Researcher: The target is a bacterial acyl carrier protein.

Target sequence: MNSSTSTLDEVKDIIIQTLGIEDASRIADASTPLFGSIPELDSFAVLNLAMAIESRFGFEIDDSEFTAEVFETVGSLAGYVDCNRRQ

Starting minibinder sequence: PSPEELERAEYLRKEIIIVFARIGRILKKGIPDPEIVAEFKQLEKDAIDNNAGDPDKVLKLLKEIQKGVEEEAAQ

Modelled complex:
């Protein structure tokens, strides 16, 4: 069992699955801007992504942390998830 | 438009999307008040119509609605 699967890889998978992205290369790396690279990312897409993250990782995103900064890039989102999944 | 104007427009667009998403998240967690749901849907329509006009005003209004929804959910 590989317990070292990175949070970044898991978050990439969630983005692809939740938004129905057929071309995984659009989510290339941590610096990929979510709002700039994913035209599908409207308010309901952000909501669905947040719910998928909460379900996948078993924590609830605090209302004060639901910000444009957290959702700015794949990396910023993965970093937030990594901080919350460790405890 | 200047590079500064493009950057500000993108900033406001992101903020509008996030505030809409926060309102929707609160509504799913709390008791859905039909008046608040109707205001949310009308604000989304207005945000689309007003992005060509005055996105700063739209964002300010959305933050006021968010505050009201947060207060309702806290009861």
């Amino acid at each position: 069992m590989n317990s070292s699967t990175s949070t970044l890889d898991e978050v990439k998978d969630i983005i692809i699955q939740t938004l129905g992205i057929e071309d995984a290369s659009r989510i290339a790396d941590a610096s990929t801007p979510l709002f700039g690279s994913i035209p599908e990312l409207d308010s309901f897409a952000v909501l669905n992504l947040a719910m998928a993250i909460e379900s996948r990782f078993g924590f609830e995103i605090d209302d004060s942390e639901f910000t444009a900064e957290v959702f700015e890039t794949v990396g910023s989102l993965a970093g937030y998830v990594d901080c919350n999944r460790r405890q | 438009p200047s590079p500064e104007e493009l950057e500000r427009a993108e900033y406001l667009r992101k903020e509008i999307i996030i505030v809409f998403a926060r309102i929707g998240r609160i509504l799913k967690k709390g008791i859905p008040d039909p008046e608040i749901v109707a205001e949310f849907k009308q604000l989304e329509k207005d945000a689309i119509d007003n992005n060509a006009g005055d996105p700063d005003k739209v964002l300010k209004l959305l933050k006021e609605i968010q505050k009201g929804v947060e207060e309702e959910a806290a009861q």

Modeller: All the structures and binding effects we discuss are computed predictions, not measurements.

Researcher: The first round mutates the binder's arginine 25 to lysine, in helix 1. What happens?

Modeller: Predicted affinity is about the same, so the starting design remains the baseline. Lysine keeps the salt bridge to the target's Glu54 and still rests against Leu47 and Phe66. It gives up arginine's links to Asp63 and Ile61 at little apparent cost.

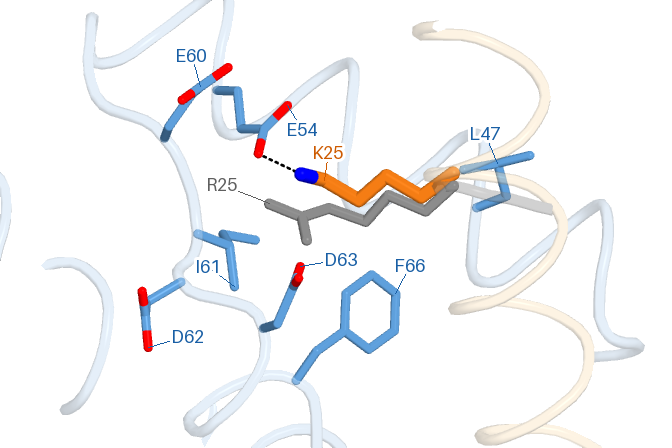
Arginine 25 (gray) to lysine (orange), with target residues in blue, including Leu47, Glu54, Asp63 and Phe66. Throughout, dashed lines are the polar contacts of just the one model drawn; the text follows the consensus of the predictions, so the two can differ.

Researcher: And arginine 22 to tryptophan, a turn earlier?

Modeller: The score is essentially level, and arginine stays. Both residues lie against the target's Phe66 and hydrogen-bond to the Asp63 backbone. Tryptophan's added packing against Asp63 brings no evident benefit.

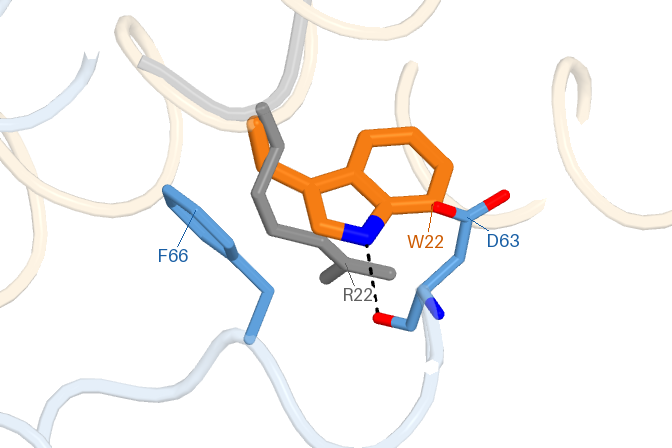
Arginine 22 to tryptophan, beside target Asp63 and Phe66.

Researcher: What about arginine 22 to lysine?

Modeller: Again predicted affinity hardly moves, and the baseline stands. Lysine touches the target's Phe66 but loses the hydrogen bond to Asp63, which suggests that bond is dispensable.

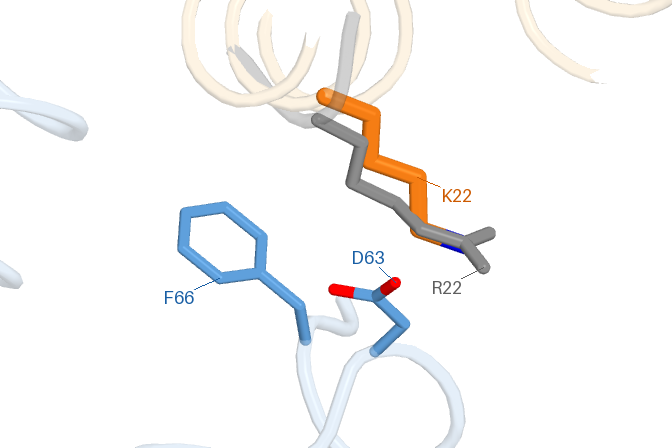
Arginine 22 to lysine, beside target Asp63 and Phe66.

Researcher: How does arginine 25 to aspartate fare?

Modeller: It is predicted to destabilize the complex greatly and is rejected. No reliable pose emerges, but arginine pairs with the target's Glu54 and Asp63, so a short acidic replacement probably turns attraction into repulsion.

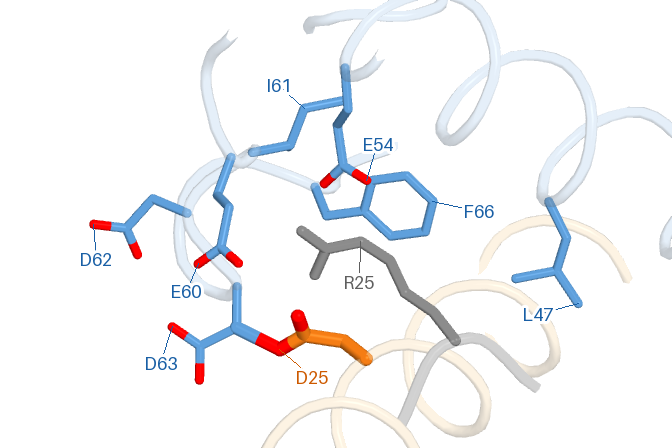
Arginine 25 to aspartate, with target Leu47, Glu54, Asp63 and Phe66.

Researcher: Next is alanine 21 to leucine, also in helix 1.

Modeller: That is inferior by the score, so alanine stays. It sits against the target's Ser43, Val46 and Phe66. Leucine may be too large for that space, though its pose is too uncertain to tell.

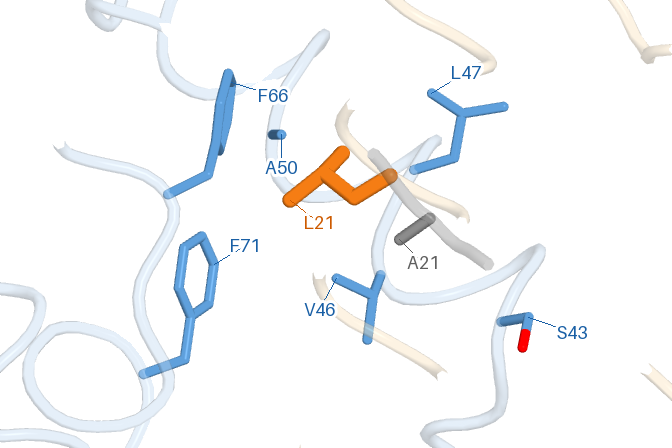
Alanine 21 to leucine, among target Ser43, Val46, Leu47 and Phe66.

Researcher: In helix 2, what does glutamate 44 to tyrosine do?

Modeller: It leaves predicted affinity much as it is and is not kept. Glutamate only grazes the target's Ser43, and tyrosine finds no lasting contact, so this position seems peripheral.

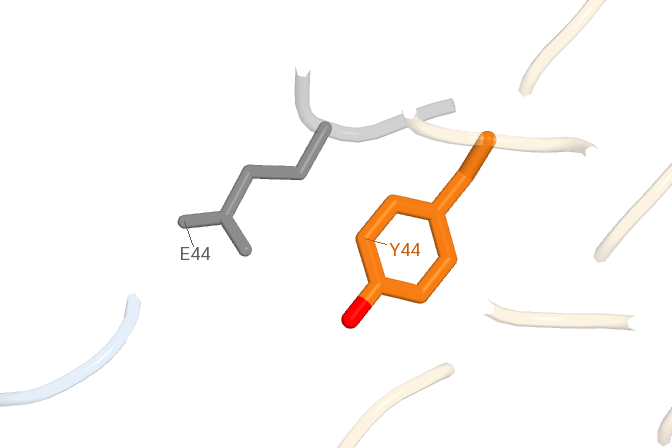
Glutamate 44 to tyrosine, with the old binder laid onto the new pose and no target residue near enough to draw.

Researcher: Back in helix 1, isoleucine 17 to valine?

Modeller: The two are comparable by the score, so isoleucine remains. The smaller valine loses touch with the target's Ser43 but still meets Phe35 and Asp42, which apparently suffices.

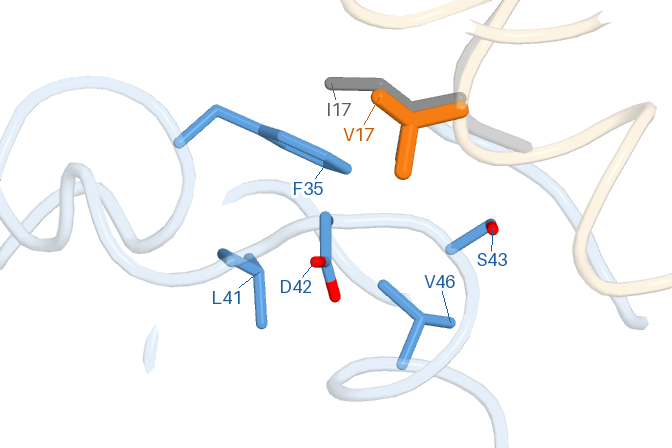
Isoleucine 17 to valine, with target Phe35, Asp42 and Ser43.

Researcher: And arginine 22 to leucine?

Modeller: Predicted stability is about unchanged, and the baseline holds. Leucine lies against the target's Asp63 and Phe66 without arginine's hydrogen bond. Every residue tried here reaches Phe66, so that contact may matter more than charge.

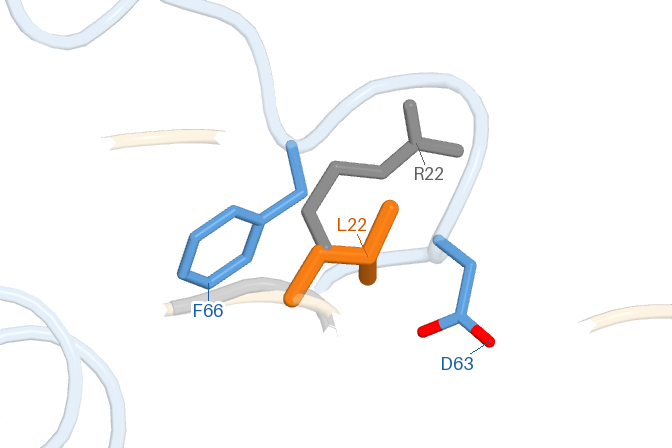
Arginine 22 to leucine, beside target Asp63 and Phe66.

Researcher: What comes of phenylalanine 20 to aspartate, in helix 1?

Modeller: It is predicted to stabilize the complex greatly and becomes the baseline. Phenylalanine merely brushes the target's Ser43, whereas aspartate sits against it and forms a hydrogen bond. Elsewhere, binder Arg13 gains a hydrogen bond to the target's Phe35 backbone, and binder Lys29 a salt bridge to Glu54. The gain could come from these contacts or from shedding a bulky, poorly engaged ring.

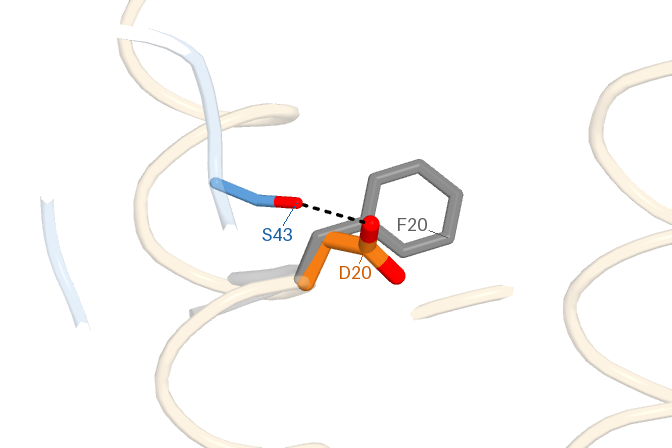
Phenylalanine 20 to aspartate, next to target Ser43.

Researcher: From there, isoleucine 17 to histidine?

Modeller: Predicted affinity is far lower, so isoleucine stays. Histidine reaches the target's Phe35 but not Asp42 or Ser43, and binder Arg13 loses its hydrogen bond. A flat, polar ring probably fits poorly where branched, nonpolar isoleucine and valine both serve.

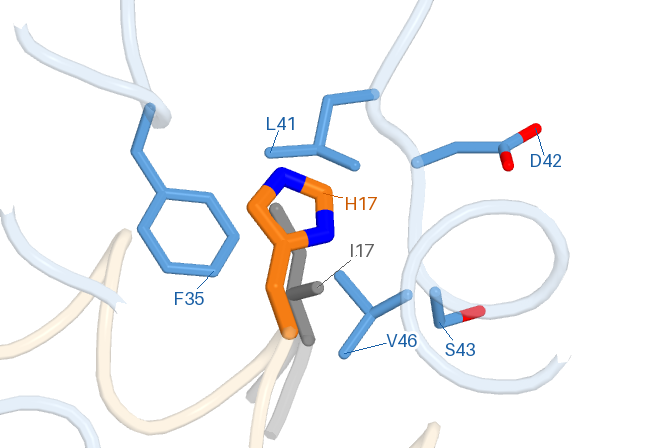
Isoleucine 17 to histidine, with target Phe35, Asp42 and Ser43.

Researcher: What does arginine 25 to lysine do on this baseline?

Modeller: Here it is superior by the score and is carried forward. Lysine loses the salt bridge to the target's Asp63 but holds Glu54, Leu47 and Phe66, and this time keeps the hydrogen bond to the Ile61 backbone. Binder Ile17, Ala21 and Ile26 also gain contacts with target Val46, Leu47 and Asp63, respectively. Perhaps the helix settles differently with Asp20 present, letting a previously neutral mutation help.

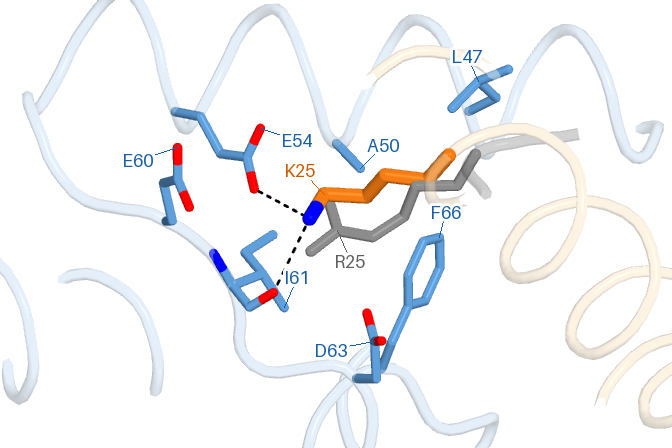
Arginine 25 to lysine, with target Leu47, Glu54, Ile61 and Phe66.

Researcher: How about glutamate 39 to arginine, in helix 2?

Modeller: There is no appreciable change in predicted affinity, and glutamate stays. Neither residue has a steady contact with the target, which may be why reversing the charge matters so little.

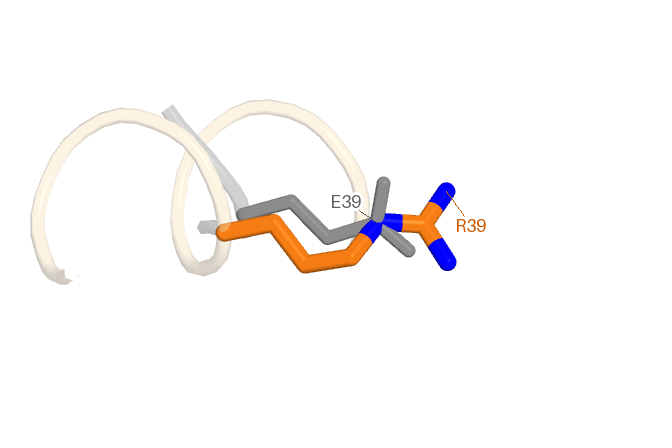
Glutamate 39 to arginine, with no target residue near enough to draw.

Researcher: And glutamine 66 to lysine, in helix 3?

Modeller: Predicted affinity is higher, and the mutation joins the baseline. Glutamine has no stable target contact, while lysine forms a salt bridge with the target's Asp63. Binder Arg22 now pairs with Asp63 too, as binder Ile26 loses touch with it. Extra positive charge plausibly suits this acidic stretch.

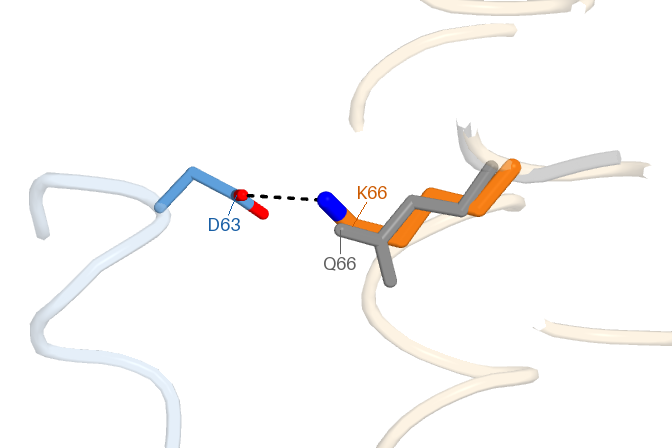
Glutamine 66 to lysine, beside target Asp63.

Researcher: What about isoleucine 17 to valine in this setting?

Modeller: Once more it is roughly even by the score, so isoleucine remains. Both touch the target's Phe35, Asp42, Ser43 and Val46, and the extra carbon seems unnecessary.

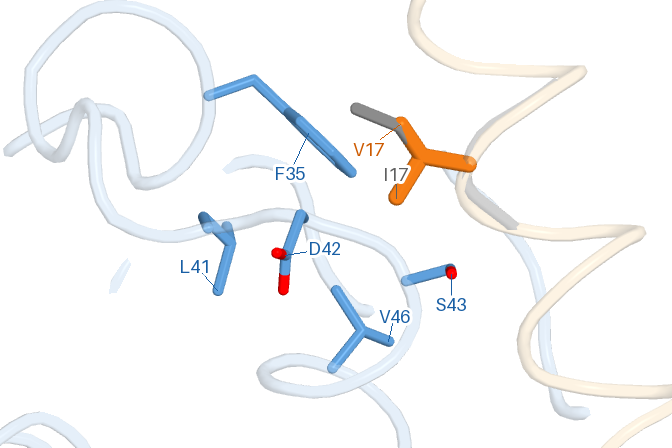
Isoleucine 17 to valine, with target Phe35, Asp42, Ser43 and Val46.

Researcher: Toward the end of helix 1, lysine 29 to glycine?

Modeller: The complex is predicted to be about as stable, and lysine stays. Glycine forfeits the salt bridge to the target's Glu54. That bridge may add little because binder Lys25 already pairs with the same glutamate.

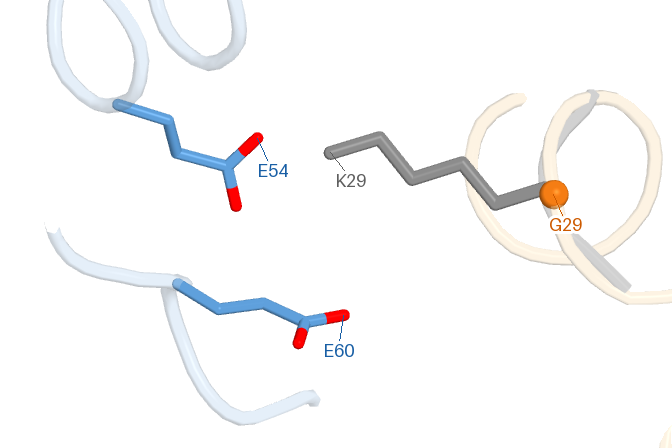
Lysine 29 to glycine, with target Glu54 and Glu60.

Researcher: In the same helix, glycine 24 to valine?

Modeller: This mutation is predicted to destabilize the complex and is dropped. Glycine scarcely reaches the target's Leu47, while valine rests against it, so the contacts alone don't explain the loss. Valine's branching may crowd the interface or strain the helix.

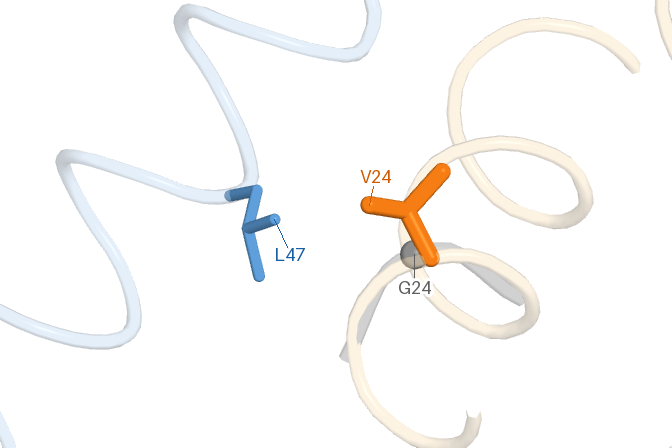
Glycine 24 to valine, next to target Leu47.

Researcher: And aspartate 20 to methionine?

Modeller: Predicted affinity is similar, so aspartate stays. Methionine only skims the target's Ser43 and lacks the hydrogen bond. The earlier gain here may therefore owe more to removing phenylalanine than to making that bond.

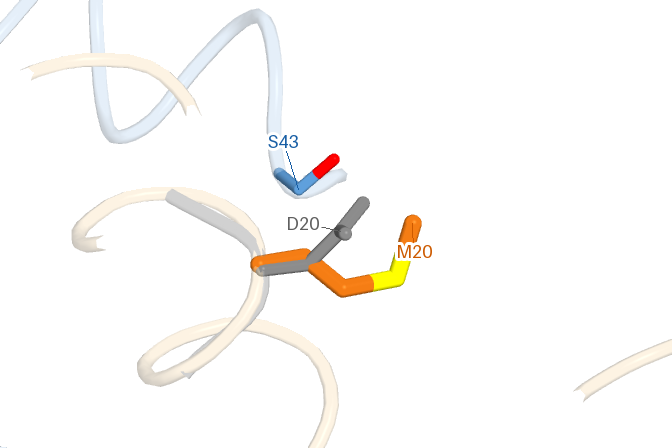
Aspartate 20 to methionine, next to target Ser43.

Researcher: Which design is best overall?

Modeller: The one combining phenylalanine 20 to aspartate, arginine 25 to lysine and glutamine 66 to lysine. It is far superior to the start by the score, and its interface is predicted with confidence.

Final sequence: PSPEELERAEYLRKEIIIVDARIGKILKKGIPDPEIVAEFKQLEKDAIDNNAGDPDKVLKLLKEIKKGVEEEAAQ

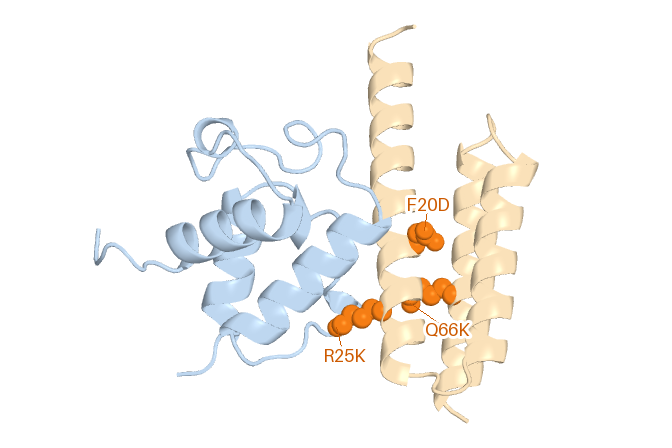
The final complex, with the target pale blue, the binder pale orange and side chains that differ from the start as orange spheres.

Researcher: So what does this target want from a binder?

Modeller: The predictions favor a helix with a compact nonpolar face. Binder Ile17 and Ile18 both meet the target's Phe35, and Ile18, which is never varied, also reaches Phe66 and Phe71. Position 17 accepts isoleucine or valine, while 21 and 24 do better small, as alanine and glycine. Position 22 tolerates varied side chains that reach the target's Phe66, and position 20, by the target's Ser43, takes aspartate or methionine.

Beside that face, they favor positive charge toward the target's acidic residues: lysine at 25 for Glu54, and lysine at 66 for Asp63. They disfavor aspartate at 25, histidine at 17, phenylalanine at 20, leucine at 21 and valine at 24.